The target is a stress responsive alpha/beta barrel protein from Sphingobacteriaceae.

Target sequence: MNKELLHSVLFWLDPALPAEEVENFKGFFEELEKIPTVKKLQFGRAASTGERAVVDNSFTYSMVATFASLEDHDSYQEDDLHHRAIEKYSKYWTKVVVHDMLVI

Starting minibinder: GYSAQFEYYAYLARQMLARLRRKKAAGDDGDAGDARTRRAKRNLRRIYKKFPAIFTDDDLRLLNQ

Modelled complex:
Amino acid sequence: MNKELLHSVLFWLDPALPAEEVENFKGFFEELEKIPTVKKLQFGRAASTGERAVVDNSFTYSMVATFASLEDHDSYQEDDLHHRAIEKYSKYWTKVVVHDMLVI
Amino acid sequence: GYSAQFEYYAYLARQMLARLRRKKAAGDDGDAGDARTRRAKRNLRRIYKKFPAIFTDDDLRLLNQ
């Protein structure tokens, strides 16, 4: 049985960016979801679910991309669209955290 | 910022280099005909131009094969 992979990424953007430029960063995710091996892609801002020690709401954007397999995730990483999107948008990043989950 | 870009490009490069090394070790070196290998090497060269410090001499030898 092939297990799906969830590729979860938290992005912190430069806090000096104007709100308009933070909003424009959505274009990064809009490009990534065009990549053929992306089964599903969701992204958004931190939710107002509460402030507690275990809750990290400090990120600017969160993204979760679903892949049918590890091979599909590898293909996504090597896709020219992926690299072009990073070239265009990665200048805005101040921190990036990746969690890759194999679905059980 | 520079630090986050460097870290993410280093992560990408390590993944692509590891895949190329596994292919070569299996005797399936993907000479010129493998579109995926050509694409990986092109992107690795783009990363090298931006952040050469990510790459070791062994990495560069692999990339230039």
């Amino acid at each position: 049985m092939n297990k799906e992979l969830l590729h979860s990424v938290l992005f912190w953007l430069d806090p000096a960016l104007p709100a308009e430029e933070v909003e424009n960063f959505k274009g990064f995710f809009e490009e990534l979801e065009k990549i053929p091996t992306v089964k599903k892609l969701q992204f958004g801002r931190a939710a107002s679910t509460g402030e507690r020690a275990v809750v990290d709401n400090s990120f600017t954007y969160s993204m979760v991309a679903t892949f049918a397999s590890l091979e599909d995730h590898d293909s996504y990483q090597e896709d020219d669209l992926h690299h072009r999107a990073i070239e265009k948008y990665s200048k805005y990043w101040t921190k990036v955290v990746v969690h890759d989950m194999l679905v059980i | 910022g520079y630090s986050a870009q460097f870290e993410y490009y280093a992560y990408l490069a390590r993944q692509m280099l590891a895949r190329l090394r596994r292919k070569k070790a299996a005797g399936d070196d993907g000479d010129a005909g493998d579109a995926r290998t050509r694409r990986a090497k092109r992107n690795l060269r783009r990363i090298y131009k931006k952040f050469p410090a990510i790459f070791t001499d062994d990495d560069l030898r692999l990339l230039n094969q």

Nothing was measured in a lab: every structure, and the effect of every mutation, is a computed prediction.

## Round 1: L12M+Q15Y

Under L12M+Q15Y, predicted affinity for the target fell sharply. In the binder's first helix, L12 had rested against target Q77 and H82, while Q15 only grazed Q77. The variant could not be placed reliably, so its contacts were unknown. A longer, flexible methionine or a bulky tyrosine may have crowded the area around Q77. The starting design remained the running best.

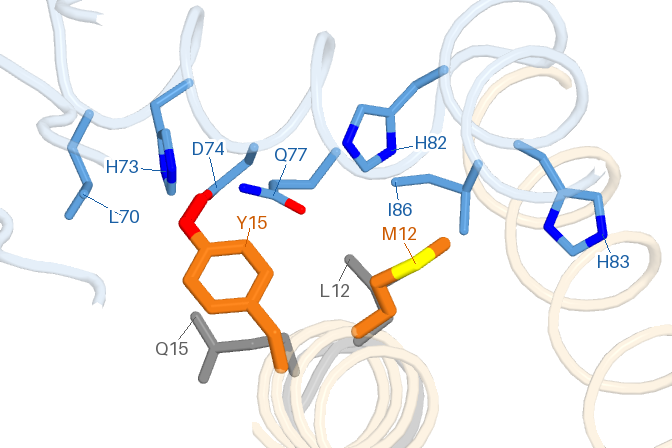
L12M+Q15Y near target Q77, H82 and H83, with old side chains in gray, new ones in orange and target residues in blue. The close-ups each come from a single predicted structure, whose polar contacts are dashed; the description keeps to bonds found in a majority of the models.

## Round 2: R42P

Predicted binding of the target deteriorated after R42P. R42, in the binder's second helix, had formed a salt bridge with target D80, and no dependable pose emerged for the variant. Proline has no charge and cannot donate a backbone hydrogen bond, so it may have both cost the bridge and distorted the helix. The mutation was dropped.

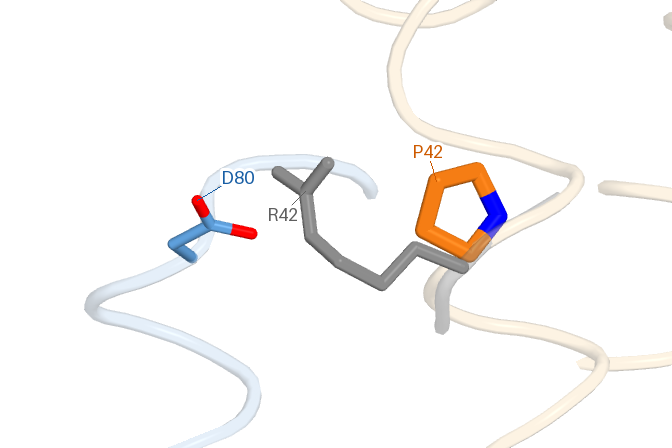
R42P near target D80, with the variant laid onto the earlier design's pose.

## Round 3: Y11F+M16L

For Y11F+M16L, the prediction was weaker binding. On the binder's first helix, Y11 had touched and hydrogen bonded to target Q77, and M16 had lain against target E78 and H83. Phenylalanine lacks tyrosine's hydroxyl, and leucine has less reach than methionine. Either could have mattered, but the variant's position on the target was uncertain. Neither mutation was kept.

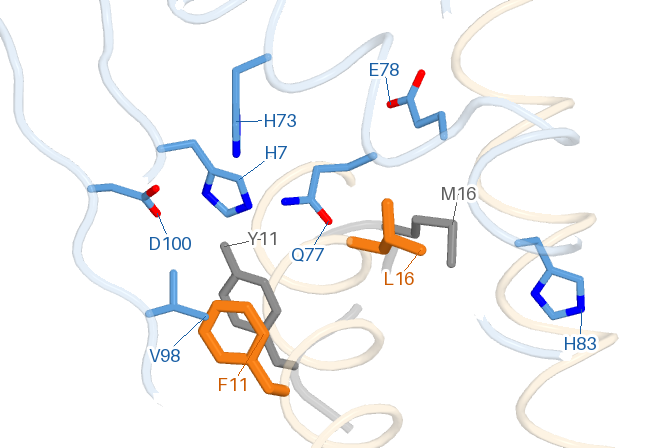
Y11F+M16L among target residues including Q77, E78, H83 and D100.

## Round 4: Y2P+Q15N

With Y2P+Q15N made in the binder, computed binding went up. Binder position 2 had no lasting target contact as either residue, although proline is often comfortable at the start of a helix. At position 15, the shorter asparagine settled against target Q77, which glutamine had only brushed. That closer fit may have helped, but the two mutations were never separated. Both entered the running best.

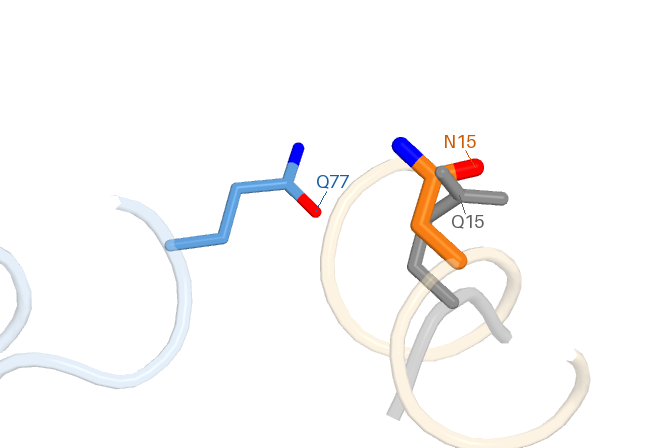
Q15N beside target Q77.

## Round 5: A4M

Once the binder acquired A4M, the complex was predicted to be much less stable. A4, early in the binder's first helix, had nestled against target W93 and T94, where a loop leads into a strand. The variant had no reliable pose. A site that suits a single methyl group probably had no room for methionine, and alanine was retained.

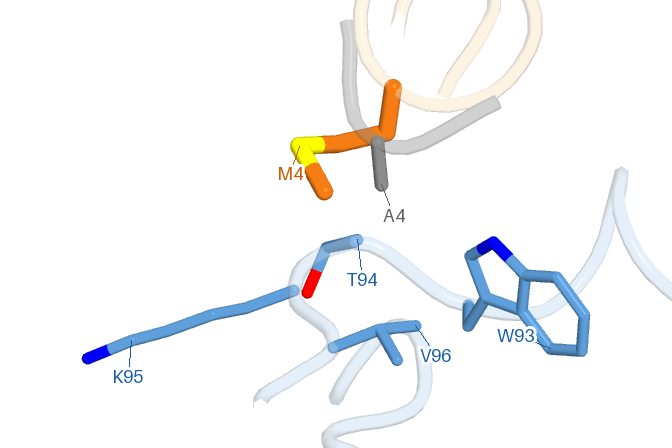
A4M near target W93, T94, K95 and V96.

## Round 6: Y11F+R19L

Under Y11F+R19L, expected affinity dropped steeply. In the running best, binder Y11 lay against the target's strand residues H7 and V98 and hydrogen bonded to Q77 and D100. Binder R19, further along the first helix, formed salt bridges with target D74 and E78 and a hydrogen bond with Q77.

The variant's placement was unresolved, but neither new side chain could supply those polar bonds. Trading two polar groups for hydrocarbon probably suited this acidic surface poorly. The pair was discarded.

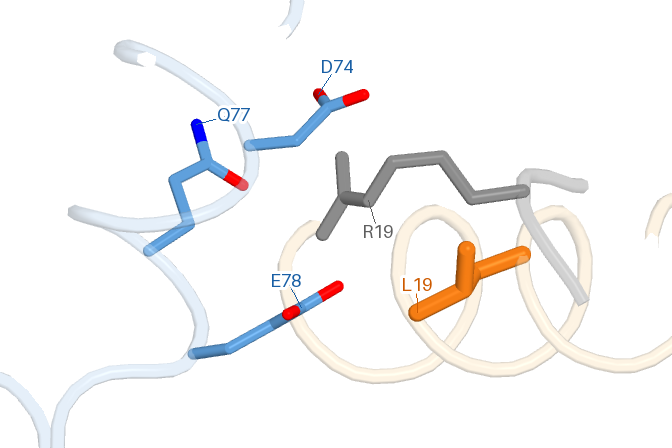
R19L near target D74, Q77 and E78.

## Round 7: Y11F+R42A

Modelled binding deteriorated greatly after Y11F+R42A. The binder gave up the Y11 hydroxyl, a partner for target Q77 and D100, along with the R42 charge that paired with target D80. No trustworthy pose remained. Alanine favors helices, so lost polar bonds seemed a likelier cause than helix distortion, though each mutation's share was unknown. The running best was unchanged.

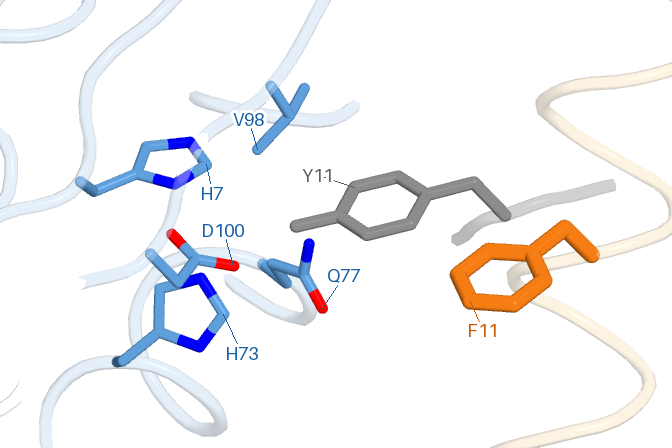
Y11F near target H7, Q77, V98 and D100.

## Round 8: Y11R

Y11R on its own was predicted to weaken binding severely, and the variant could not be positioned with confidence. Arginine might seem a natural partner for target D100, but the binder's tyrosine had also laid a rigid ring against target H7 and V98. The result suggested that hydrogen bonding ability was not enough without the right shape. Y11 stayed.

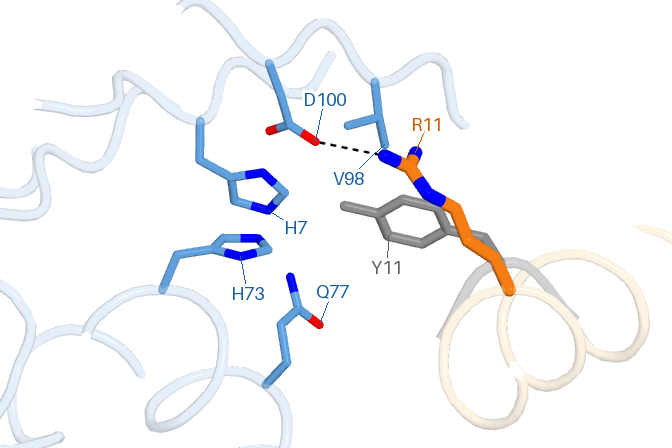
Y11R near target H7, Q77, V98 and D100.

## Round 9: R19W+I47P

With R19W+I47P, predicted binding went far down. Binder R19 had bridged to target D74 and E78, whereas I47, in the second helix, scarcely reached target H83. Tryptophan put a large neutral ring in place of the charge, and proline threatened the helix. With no dependable pose, either explanation remained possible. Neither mutation was carried forward.

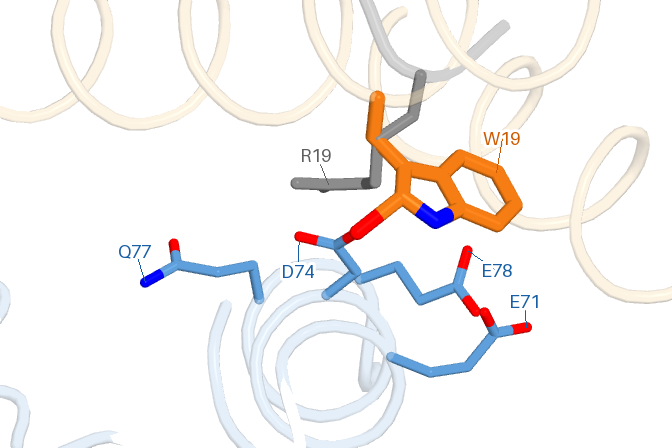
R19W near target E71, D74, Q77 and E78.

## Round 10: G1L

With G1L in the binder, the complex was expected to be about as stable as before. G1, at the binder's tip, had made backbone hydrogen bonds with the backbone of target K91 and W93. Leucine held no steady contact, while binder A4 gained one with target K95. The terminal bonds therefore seemed dispensable, or were offset by that gain. The running best kept its glycine.

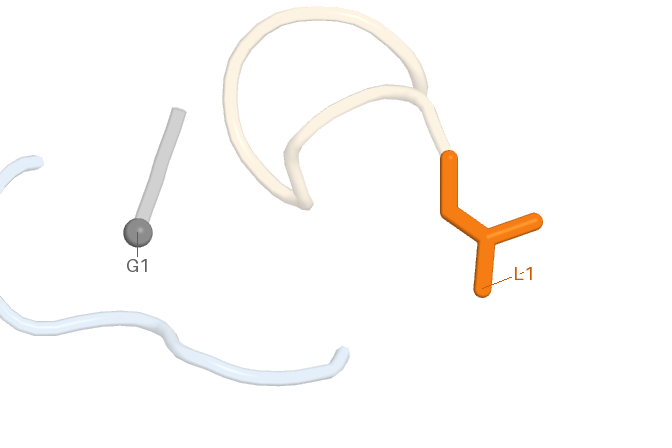
G1L, with the old binder laid onto the new pose and no target residue close enough to be drawn.

## Round 11: Y11D+R42A

Under Y11D+R42A, computed affinity declined steeply, and no reliable pose was found. Aspartate at binder position 11 removed the ring that had covered target H7 and V98, and risked repelling target D100. Alanine at 42 again removed the partner of target D80. The pair was set aside. Every variant lacking Y11 had fared worse, although only Y11R tested that position alone.

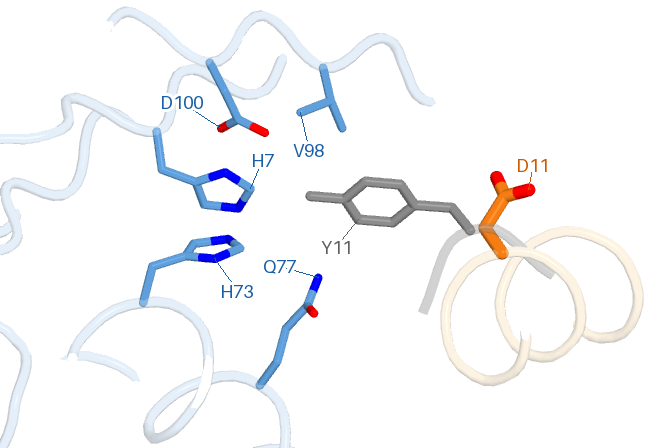
Y11D near target H7, Q77, V98 and D100.

## Round 12: A4G

Predicted binding of the target deteriorated after A4G. Glycine made a backbone hydrogen bond to target W93 but lost alanine's packing against W93 and T94. Elsewhere, binder N43 lost its hydrogen bond to the backbone of target E78. Together with A4M, this suggested a narrow size preference at position 4, with methionine too large and glycine too small or too flexible for the helix. A4 was kept.

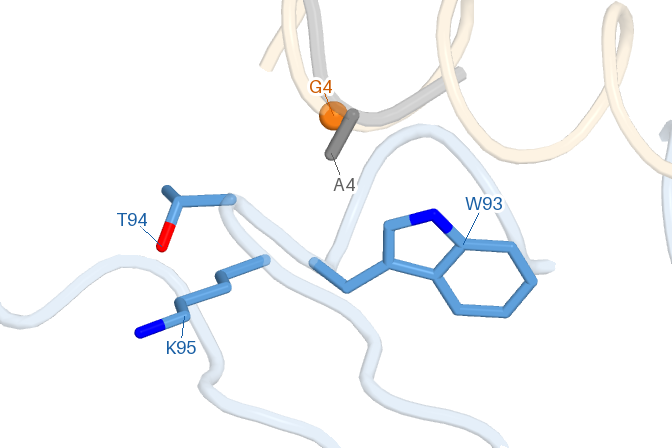
A4G beside target W93, T94 and K95.

## Round 13: L12T+R42N

For L12T+R42N, the modelled consequence was weaker binding. Binder T12 hydrogen bonded to target Q77 but gave up leucine's packing against Q77 and H82. Binder N42 made no lasting contact, so the bridge to target D80 vanished, and the one between binder R19 and target D74 went too.

Binder Y8 and Y11 gained hydrogen bonds to target H82 and H73, and A4 reached target K95. These additions apparently could not repay the lost packing and charge pairs, and the variant was dropped.

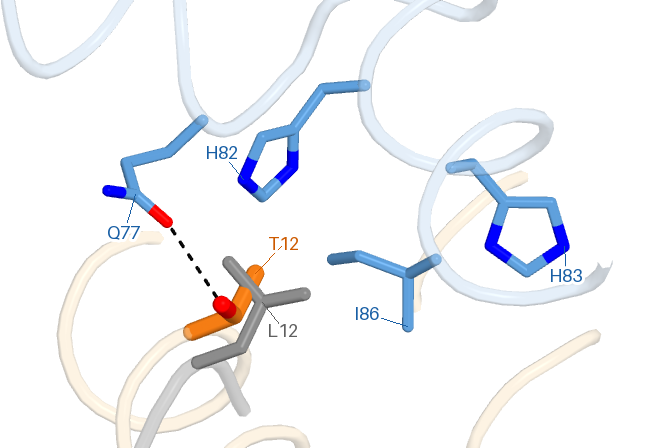
L12T near target Q77, H82, H83 and I86.

## Round 14: T37D

When T37D was made in the binder, predicted binding went up substantially. Position 37, in the second helix, had no steady target contact before or after. Elsewhere, binder R22 took over from R19 in the salt bridge with target D74, A4 gained contact with target K95, and N43 lost its bond to the target's E78 backbone.

These shifts did not clearly explain so large a gain. An aspartate among the binder's many arginines may have steadied its fold. This variant became the running best.

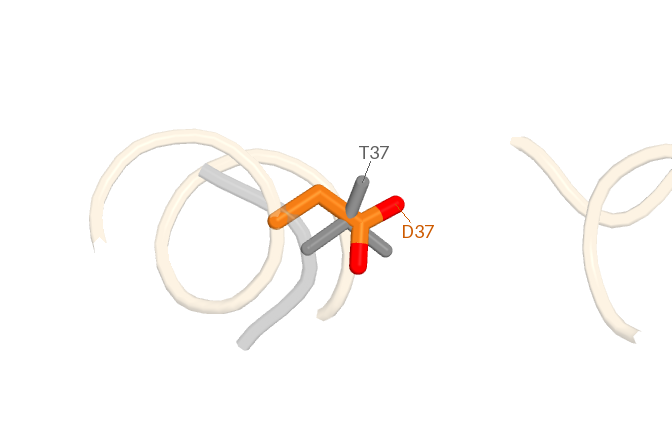
T37D, with no target residue close enough to be drawn.

## Round 15: G1D+L12H

After the binder acquired G1D+L12H, the modelled complex was far less stable. Binder D1 kept the backbone bond to target W93 and added contact with T94. Binder H12 still touched target Q77 and H82 and hydrogen bonded to Q77, but lost leucine's contact with H83, which binder R46 now touched.

Meanwhile, binder Y11 and N15 both lost their hydrogen bonds to target Q77, and N15 lost its packing there. A polar residue at 12 may have competed with its neighbors for Q77, although G1D could also have contributed. Neither mutation was retained.

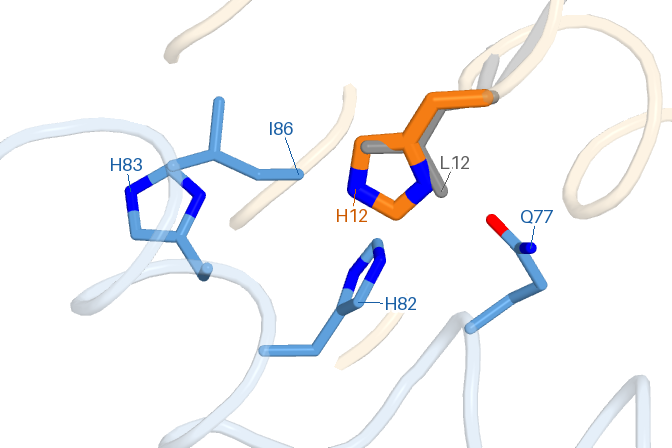
L12H near target Q77, H82, H83 and I86.

## Round 16: D37T+R46H

Under D37T+R46H, predicted affinity fell a long way. Binder R46, in the second helix, had only skimmed target E87, whereas histidine leaned on target H83 and hydrogen bonded to it. The restored T37 had no steady contact.

Binder Y8 gained target V96 and N43 regained its E78 backbone bond, but the binder's A4, L12 and R22 lost target K95, H83 and D74, respectively. Much of this reversed round 14, so losing D37 was a plausible cause, though R46H may have shared in it. The running best stood.

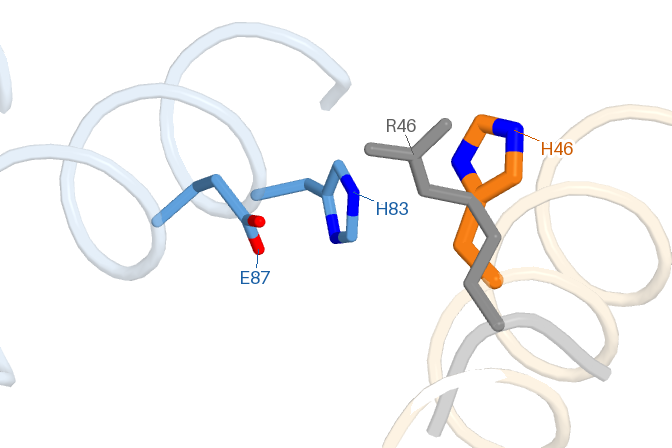
R46H near target H83 and E87.

## Round 17: G1V+R46H

Computed binding deteriorated after G1V+R46H. Binder V1 lost glycine's backbone bond to target W93. Binder H46 lay against target H83 and E87 and hydrogen bonded to E87, while Y8 and Y11 added packing on target V96 and Q77.

However, binder L12 and M16 both lost target H83, and N43 lost its hydrogen bond to target D80. In both variants carrying it, H46 reached H83 while L12 lost it, hinting that the histidine displaced more useful contacts. It was never tested alone, and this pair was discarded.

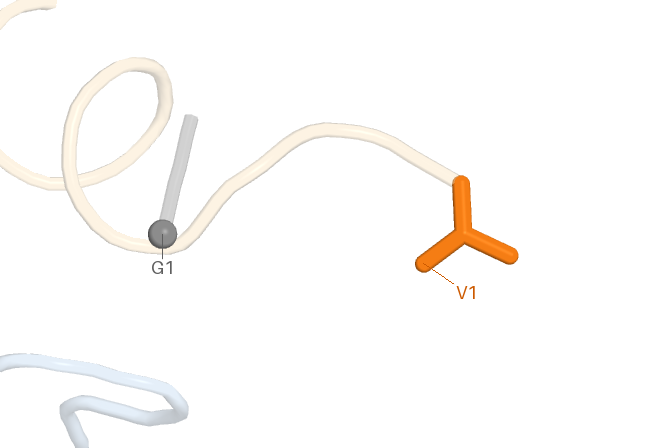
G1V, with the old binder laid onto the new pose and no target residue close enough to be drawn.

## Round 18: R14E+D31A

For R14E+D31A, the prediction was stronger binding. Neither binder position, 14 in the first helix or 31 in the second, held a steady target contact before or after. The only change was that binder R19 stopped packing against target E78, so the contacts did not explain the gain. Altered charge distribution or helix stability may have helped. Both mutations joined the running best.

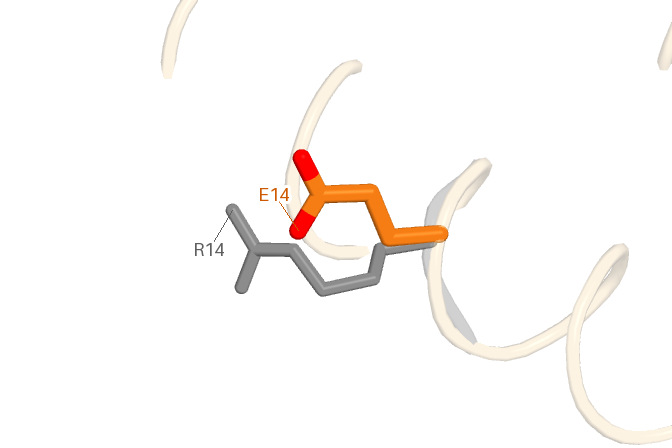
R14E, with no target residue close enough to be drawn.

## The best design and what the target favors

The best design overall carried Y2P+R14E+Q15N+D31A+T37D. It was predicted to bind far better than the starting design, with a confidently modelled interface.

Final sequence: GPSAQFEYYAYLAENMLARLRRKKAAGDDGAAGDARDRRAKRNLRRIYKKFPAIFTDDDLRLLNQ

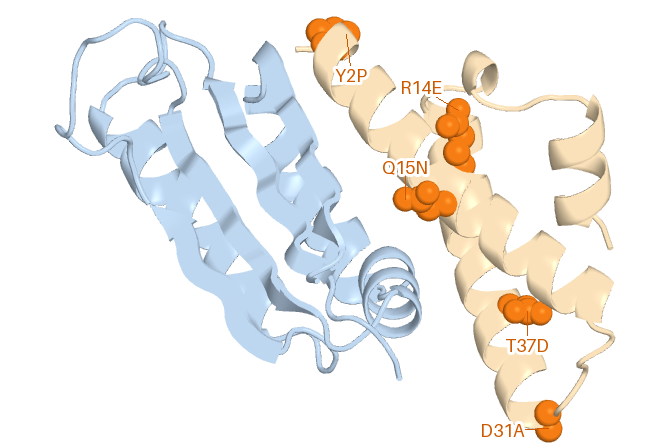
The final complex, with the target in pale blue, the binder in pale orange and side chains that differ from the start as orange spheres.

The predictions favored a first binder helix with closely fitted side chains: alanine at 4 against target W93, T94 and K95, tyrosine at 11 spanning target H7, V98, Q77 and D100, and leucine at 12 against target Q77, H82 and H83. The small amide of N15 also met Q77, and M16 lay against target E78 and H83. Binder Q5, Y8 and Y9 covered the area around target S90, I86 and W93, but were never varied.

The target's acidic helical surface appeared to favor positive and polar partners. Binder R19 paired with target E78, R22 with D74, and R36 with E71 and E78, while R39 and N43 met D80. Every variant that replaced R19 or R42 fared worse, although other changes or a proline complicated each case, and R42's bridge to D80 was absent from the final model. Away from the contacts, the predictions favored aspartate at binder position 37 and the R14E+D31A pair.

They disfavored growing or shrinking A4 and replacing Y11. With less certainty, they also disfavored polar residues at binder position 12, histidine at 46 and prolines within the second helix. New hydrogen bonds were not enough when established packing and charge pairs were lost along the way.